Student: An arginine in a helix of this site meets both chains of an antibody Fv. The target is a plasmid stabilization protein from the Microgenomates group.

Its sequence is: MAYKIAYHRRVDKFFAHATQKERERIIKHIETIAQNPFTSYTNLSVLTGTLNGFRLRVGNIRVVYELDTKNQIIYVAKINHRGSIYTR

The starting Fv is: VH: EVQLVESGGGLVQPGGSLRLSCAASGFTISDYYMHWVRQAPGKGLEWVASIDTTPPDTYYADSVKGRFTISADTSKNTAYLQMNSLRAEDTAVYYCAREGEDDDDEDDDALEYWGQGTLVTVSS VL: DIQMTQSPSSLSASVGDRVTITCRASQSIYKWLAWYQQKPGKAPKLLIYSASTLQSGVPSRFSGSRSGTDFTLTISSLQPEDFATYYCQQFLSNPSTFGQGTKVEIK

Folding the sequences together gives this model.
């Protein structure tokens, strides 16, 4: 059964300022993952730690999400441009 | 040494207007989400509005949408709440609050710092 | 909009008691919830963020936990300064709603 998707308000803010094409591209990737969340994807890497956390690449955009496997929900926590981590 | 100081509260008649100010020190207001939260006498906390200036976005509770406007003046490091068409149910202490730092490594959403509050009384 | 339902609305307790306050979200909010303490005539004070992370300077007798959409604030041994009203707030989506509050009173 497909996972439900919950978007954090900072992700909704990102979508509000993104182009329609960019927004639709990102959502399509997340919806694909929600259908098969344990499938291997080339643009997906695991976040360090004990969490079910992942980083998805969509062009220059990094999407951070976490899986709640018990309740079958994807929590989309953050969206960053590729260079934002480097400036920390 | 983060400080938030609200001002501009007072007594106003129904239908009137009032502008609240939140003077910030110890941080740059444009780096954080700023919030207004109100509390009617003897009642609980109610989120009213929030603003982020980079990129600029504003959000409002349904109870105030269309009547209240949140804004910020980064040159004065001050947030504002313009309240129009005031009603008796808007009577409350209004708090200004700042979110915690927005950090890639932590999900620390919370209202970390609060001002002392300013009282708005809407009465005929 | 996400509704946050706190229970109980009030409780009476003695110094040394274990106190448990519950906040239920009307939908999944993951761990994006904060707890506040408010004393009469003062601004709220942040206690816990991200459901279970203690804010700096908050005594260790306070703890938070999450089970699905149910969130719990626990005071392990109530102290005289803990008589206050406690609020939760969700941070998943706007409006960033609060629970209605739980007043902890002296028995």
């Amino acid at each position: 059964m497909a996972y439900k998707i919950a978007y954090h308000r900072r992700v909704d803010k990102f979508f509000a300022h993104a182009t329609q094409k960019e927004r639709e591209r990102i959502i399509k990737h997340i919806e694909t993952i929600a259908q098969n969340p344990f499938t291997s994807y080339t643009n997906l890497s695991v976040l360090t730690g004990t969490l079910n956390g992942f980083r998805l690449r969509v062009g220059n955009i990094r999407v951070v999400y976490e899986l709640d496997t018990k309740n079958q929900i994807i929590y989309v926590a953050k969206i960053n441009h590729r260079g934002s981590i480097y400036t920390r | 040494e983060v400080q938030l100081v609200e001002s501009g509260g007072g007594l106003v008649q129904p239908g009137g207007s009032l502008r609240l100010s939140c003077a910030a020190s110890g941080f740059t207001i444009s780096d954080y989400y700023m919030h207004w939260v109100r509390q009617a006498p003897g009642k609980g906390l109610e989120w009213v509005a929030s603003i982020d200036t980079t990129p600029p976005d504003t959000y409002y509770a349904d109870s105030v949408k269309g009547r209240f406007t949140i804004s910020a003046d980064t040159s004065k490091n001050t947030a504002y709440l313009q309240m129009n068409s005031l009603r008796a149910e808007d009577t409350a202490v209004y708090y200004c609050a700042r979110e915690g730092e927005d950090d890639d490594d932590e999900d620390d959403d919370a209202l970390e710092y609060w001002g002392q509050g300013t009282l708005v009384t809407v009465s005929s | 909009d996400i509704q946050m339902t706190q229970s109980p609305s009030s409780l009476s307790a003695s110094v040394g008691d274990r106190v448990t306050i519950t906040c239920r979200a009307s939908q999944s909010i993951y761990k994006w919830l904060a707890w506040y303490q408010q004393k009469p005539g003062k601004a709220p004070k942040l206690l816990i963020y991200s459901a279970s992370t203690l804010q700096s300077g908050v005594p260790s007798r306070f703890s938070g936990s999450r089970s699905g959409t149910d969130f719990t604030l626990t005071i392990s041994s109530l102290q005289p300064e803990d008589f206050a009203t406690y609020y939760c707030q969700q941070f998943l989506s706007n409006p960033s709603t609060f629970g209605q509050g739980t007043k902890v009173e002296i028995k």

How do they fit together?

Tutor: Every structure and outcome here is a computational prediction, judged at the interface rather than measured. H: and L: mark the binder's heavy and light chains, each numbered sequentially, and target residues have no prefix. Your arginine, R9, forms salt bridges with H:E99 and H:D109 of the acidic CDR-H3, and hydrogen bonds with the CDR-L3 backbone. CDR-H2 meets K13 and H17, while CDR-L1 aromatics cover Y75. This design is our first parent sequence.

Student: What happens with H:E99A and H:D103N?

Tutor: The mutant comes out far behind in the prediction and cannot be placed reliably. Alanine removes the charge that pairs with R9, a plausible cause, but H:D103, whose backbone bonds to K78, loses its charge too.

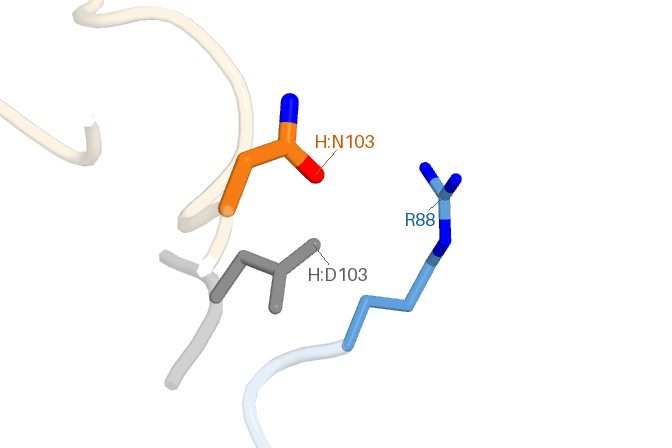
H:D103N near R88, with the old side chain gray, the new one orange and the target blue. Each close-up shows one of several predicted models, with close polar atoms joined by dashes; only those that persist from model to model count as bonds in the text.

Student: And H:D107P with L:F91Y?

Tutor: It underperforms badly in silico, leaving its contacts uncertain. Proline cannot keep the salt bridges from H:D107 to R10 and K78, and may distort the loop. L:F91 bonds to H8 and R9 through its backbone, so the added hydroxyl's effect is unclear.

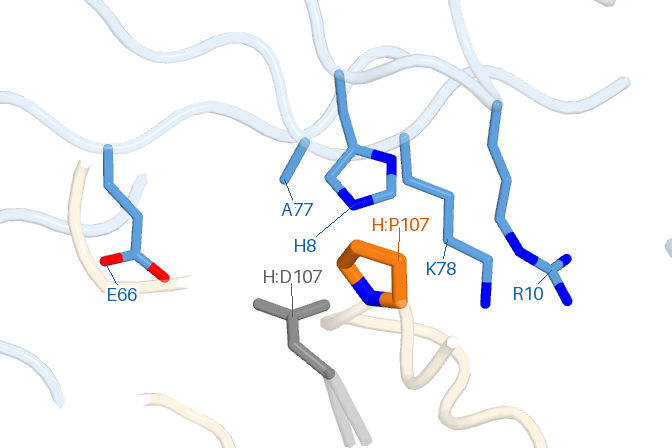
H:D107P with H8, R10, E66, A77 and K78.

Student: What about H:Y33M, L:S28K and L:N94K?

Tutor: They fall far behind in the prediction, with no dependable arrangement. L:S28 gives up the hydroxyl suited to bonding with Y75. H:Y33 and L:N94 only graze R9, though a lysine there might be repelled. No single mutation can be blamed.

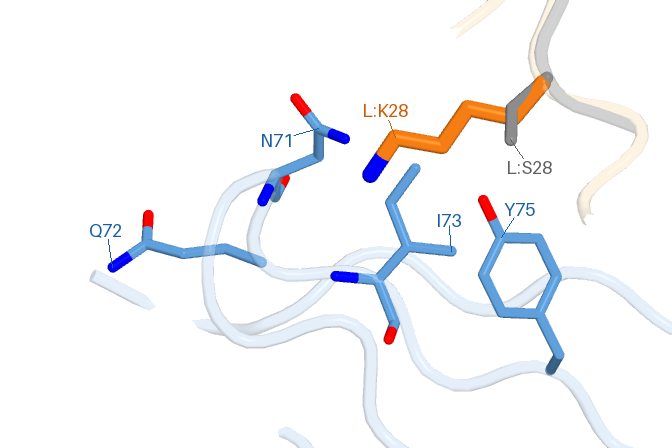
L:S28K laid onto the parent's pose, near N71, Q72, I73 and Y75.

Student: How do H:D105Y and L:L92N fare?

Tutor: This mutant strongly underperforms in silico, and its placement is unresolved. In the parent, H:D105 hardly reaches K78 and L:L92 bonds backbone to backbone with R9, so the contacts do not explain the loss.

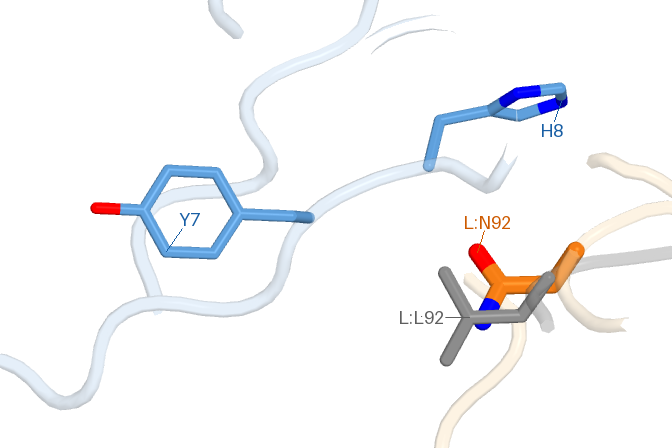
L:L92N beside Y7 and H8.

Student: Suppose the mutations are H:D57P and L:S93L?

Tutor: The pair comes out behind in the prediction, without a trustworthy pose. Proline can supply neither the salt bridge from H:D57 to K13 nor its hydrogen bond to H17. That may matter more than changing L:S93, which only brushes R9.

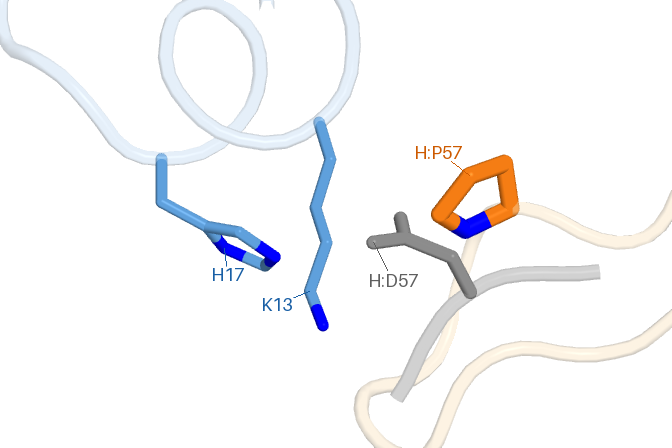
H:D57P beside K13 and H17.

Student: And H:E112A with L:S93T?

Tutor: In silico it underperforms by a wide margin, and no clear complex emerges. H:E112 has no lasting target contact and L:S93 very little, so the interface offers no explanation.

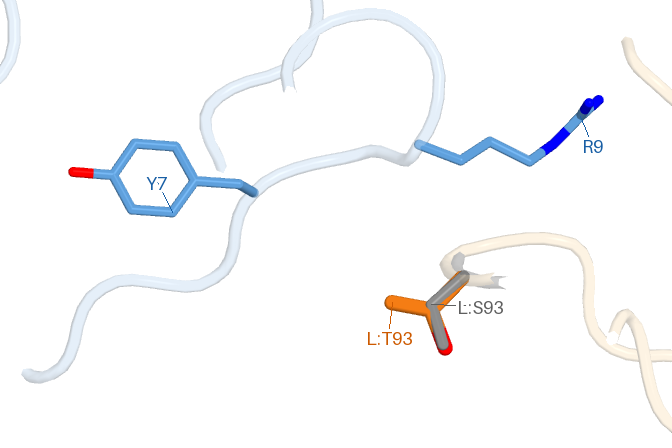
L:S93T overlaid on the parent's pose, with Y7 and R9.

Student: What do H:D107T and L:S93K do?

Tutor: They come out ahead in the prediction, giving a new parent sequence. H:T107 surrenders the salt bridges to R10 and K78, but rests against A77 and removes a negative charge beside E66. L:K93 gains a salt bridge to D12 and a hydrogen bond to the Y7 backbone. Elsewhere H:D105 pairs with R55, L:L92 meets H8 and L:N94 meets R9. Both mutations plausibly suit the local charges better, though their shares are unknown.

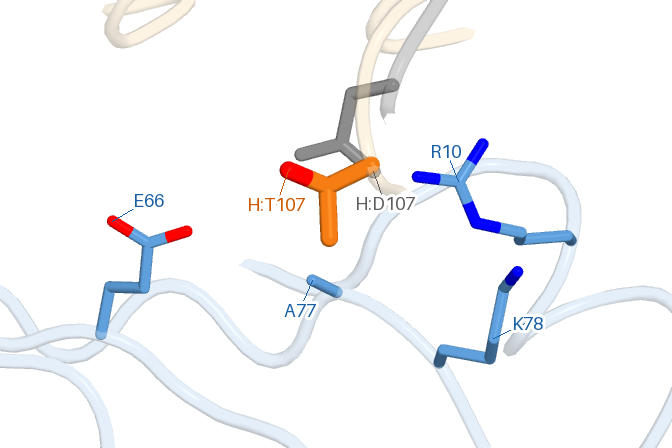
H:D107T among R10, E66, A77 and K78.

Student: From that parent, what about H:Y33F and H:D57H?

Tutor: The mutant underperforms in silico. H:F33 leans on R9 and L:N94 gains a hydrogen bond there, but H:H57 loses the aspartate's hold on K13 and H17. The H:P55 backbone bond to K13 and the L:L92 contact with H8 also go. An acid seems the better partner for K13.

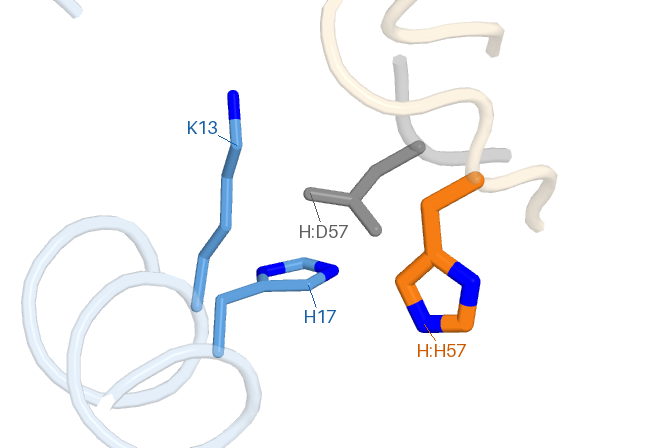
H:D57H with K13 and H17.

Student: How about H:P55W with L:Y30W?

Tutor: It outperforms the parent sequence in silico, and both mutations carry forward. L:W30 keeps the hydrogen bond to E66 and the contact with Y75, while its larger ring extends over L67 and D68. H:W55 touches H17 but lets go of K13, and L:R66 loses its salt bridge to D68. The wider packing of L:W30 may outweigh those losses.

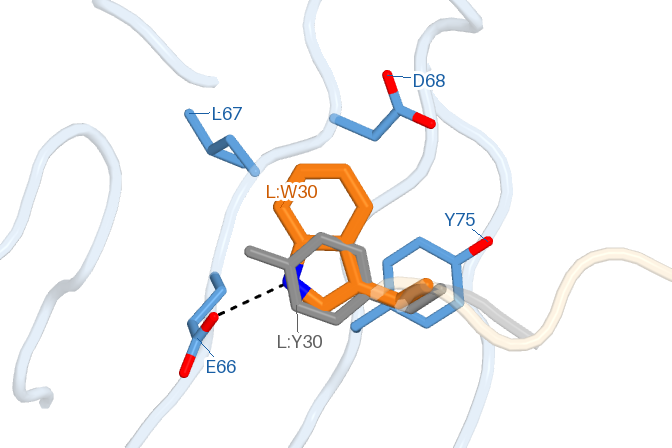
L:Y30W against E66, L67, D68 and Y75.

Student: What if H:E106D accompanies the reversions L:W30Y and L:K93S?

Tutor: That lands far behind in the prediction. Tyrosine no longer covers L67 and D68, and serine drops the links to Y7 and D12. H:D106 loses a backbone bond to K78 and sits near the like charge of E66, while H:T107 loses the hydrogen bonds it makes to R10 and E66 in the parent. L:R66 regains D68, apparently too little compensation.

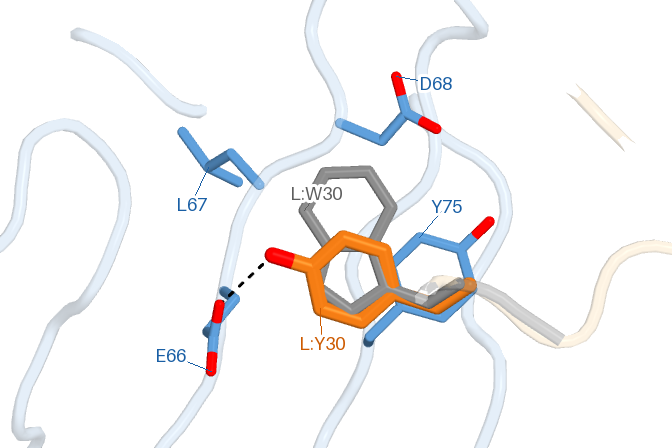
L:W30Y with E66, L67, D68 and Y75.

Student: And H:Y32R with H:W55P?

Tutor: It comes out behind in the prediction. Proline restores contact with K13, as do its CDR-H2 neighbours, and neither residue at H:32 steadily touches the target. Backbone bonds from H:D104 to N80 and H:T107 to R10 disappear, but the local contacts do not explain the result.

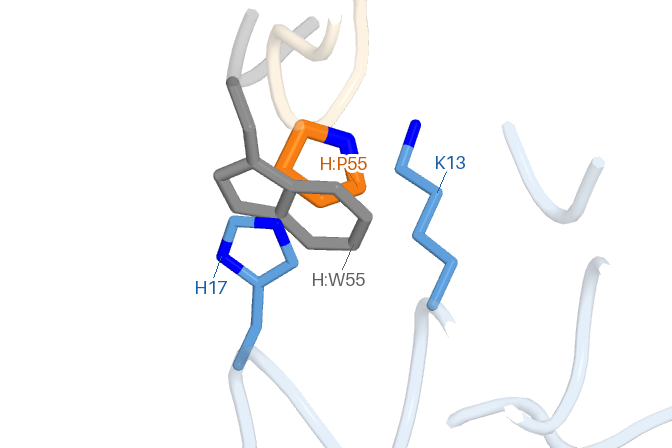
H:W55P beside K13 and H17.

Student: What comes of H:E99K and L:S96T?

Tutor: The mutant underperforms severely in silico, with no credible placement. L:S96 only skims R9, whereas H:E99 forms a salt bridge with it. Turning that attraction into repulsion is the likelier cause.

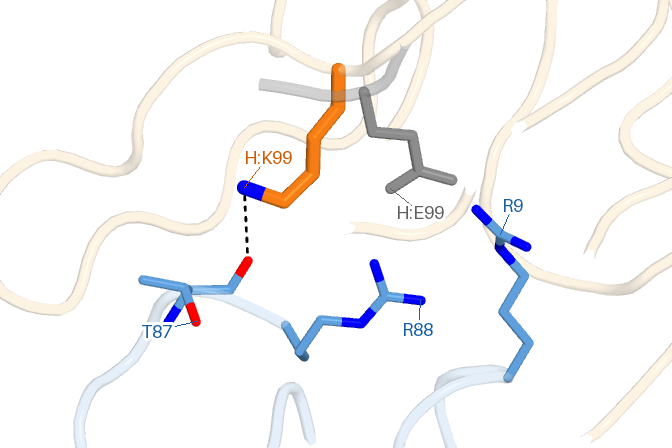
H:E99K near R9, T87 and R88.

Student: How does H:D104Q do with L:K93D?

Tutor: It finishes far behind in the prediction, too uncertain to show new contacts. In the parent, H:D104 pairs with R62 and L:K93 with D12. Glutamine is neutral and aspartate would repel D12, so either could hurt.

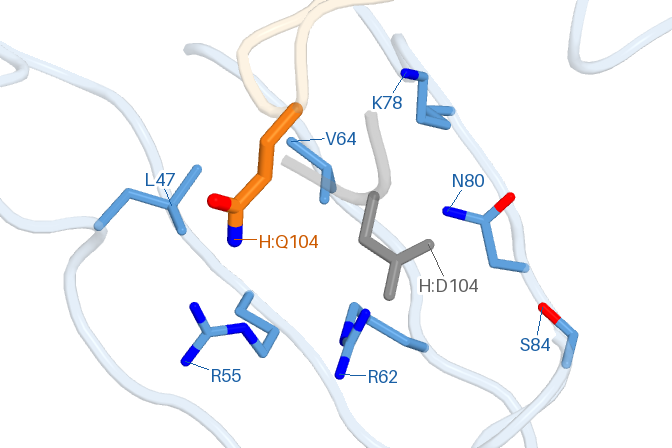
H:D104Q laid onto the parent's pose, with L47, R55, R62, V64, K78, N80 and S84.

Student: What about H:W55P, H:D104E and L:L92F?

Tutor: Together they come out ahead in the prediction and make the new parent sequence. L:F92 keeps the backbone bond to R9 and spreads from H8 onto Y7 and Y75. H:E104 preserves the salt bridge to R62 and backbone bond to N80, and H:P55 touches K13 as well as H17. A ring among the target's aromatics is an appealing explanation, but no mutant isolates it.

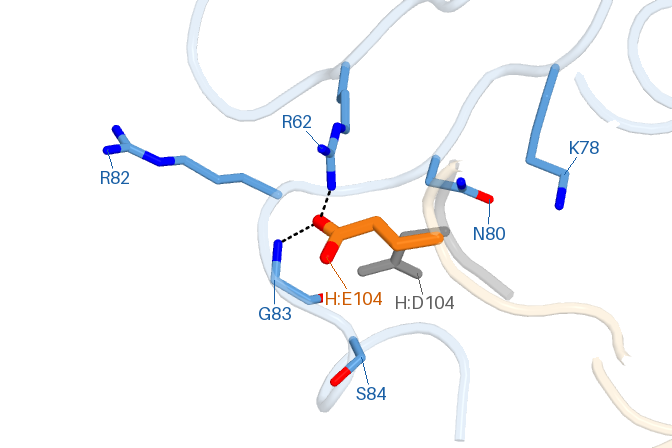
H:D104E with R62, K78, N80, R82, G83 and S84.

Student: And L:K31R with L:F91R?

Tutor: This pair underperforms in silico. L:R31 retains the salt bridge to E66 but loses lysine's close packing there. L:R91 keeps the backbone bonds to H8 and R9, yet brings a positive charge near R9, which is probably unfavorable.

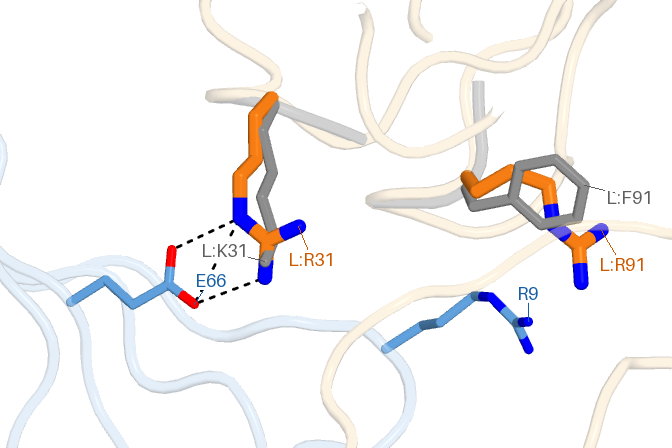
L:F91R and L:K31R with R9 and E66.

Student: What happens with H:E99R and L:F91Q?

Tutor: The prediction puts them far behind. H:R99 loses the salt bridge to R9 and approaches the like charge of R10, while L:Q91 keeps its backbone bond only to H8. Despite small gains elsewhere, CDR-H3 sheds hydrogen bonds to N80, E66 and H8. Alanine, lysine and arginine at H:99 all accompany large losses, suggesting a need for the acid, though none appears alone.

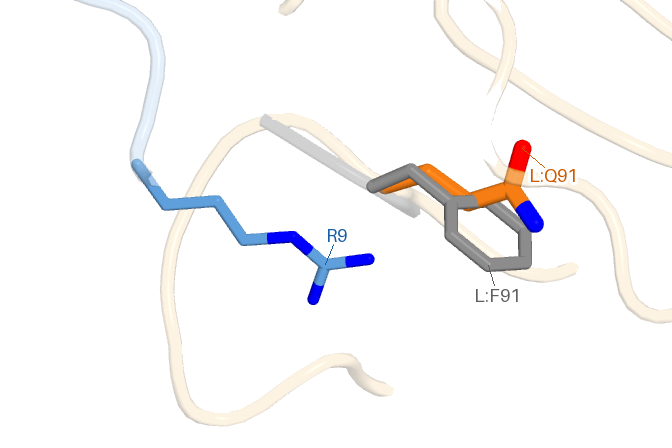
L:F91Q beside R9.

Student: How about H:D57E and L:F92G?

Tutor: The mutant greatly underperforms in silico. Glycine retains the backbone bond to R9 but has no side chain to lay against Y7, H8 and Y75. H:E57 still touches K13 and H17, without the hydrogen bond to H17. CDR-H3 gains salt bridges to R10 while losing hydrogen bonds to N80, R10 and E66. Lost aromatic packing and a looser CDR-L3 probably contribute.

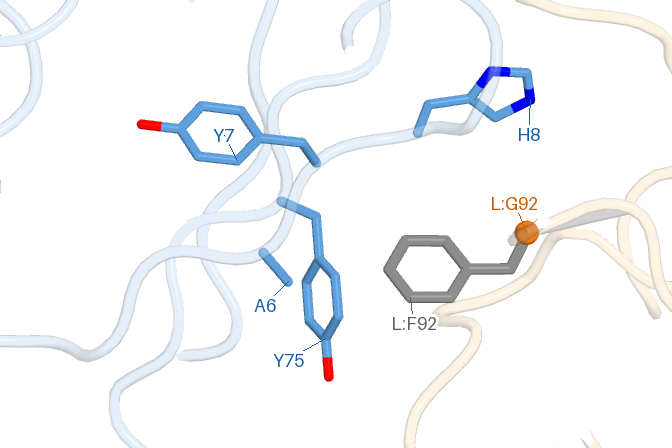
L:F92G with A6, Y7, H8 and Y75.

Student: Which design is best overall?

Tutor: The parent sequence carrying H:D104E, H:D107T, L:Y30W, L:L92F and L:S93K, with H:55 back at proline. It comes out far ahead of the start in the prediction, with a confidently modelled interface.

Its sequence is: VH: EVQLVESGGGLVQPGGSLRLSCAASGFTISDYYMHWVRQAPGKGLEWVASIDTTPPDTYYADSVKGRFTISADTSKNTAYLQMNSLRAEDTAVYYCAREGEDDEDETDDALEYWGQGTLVTVSS VL: DIQMTQSPSSLSASVGDRVTITCRASQSIWKWLAWYQQKPGKAPKLLIYSASTLQSGVPSRFSGSRSGTDFTLTISSLQPEDFATYYCQQFFKNPSTFGQGTKVEIK

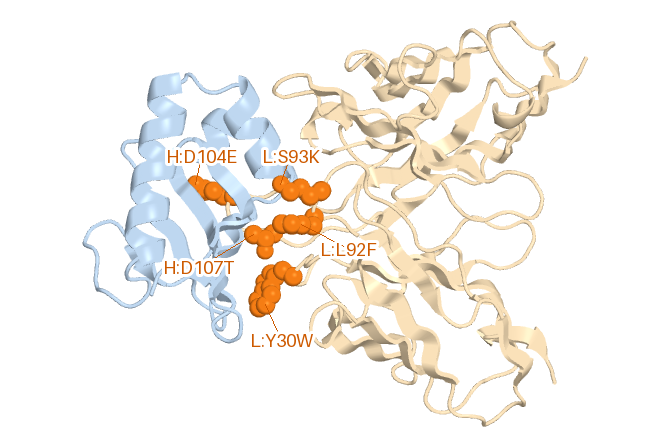
The final complex, with the target pale blue, the binder pale orange and side chains that differ from the start as orange spheres.

Student: So what does this target want from a binder?

Tutor: The predictions favor acids facing its basic residues: H:E99 and H:D109 at R9, H:E104 and H:D105 around R62 and R55, and H:D52 and H:D57 by K13. Its acidic spots call for something different, with L:K93 at D12, L:K31 at E66 and neutral H:T107 nearby. Large aromatics at L:30, L:32 and L:92 suit the surface around H8 and Y75, while L:F91 supplies backbone bonds without adding charge.

Because the mutations come in groups, each preference is an inference. On that footing, the predictions favor avoiding positive charges near R9 and R10, acids close to D12 or E66, replacements for H:D57, and small side chains at L:92.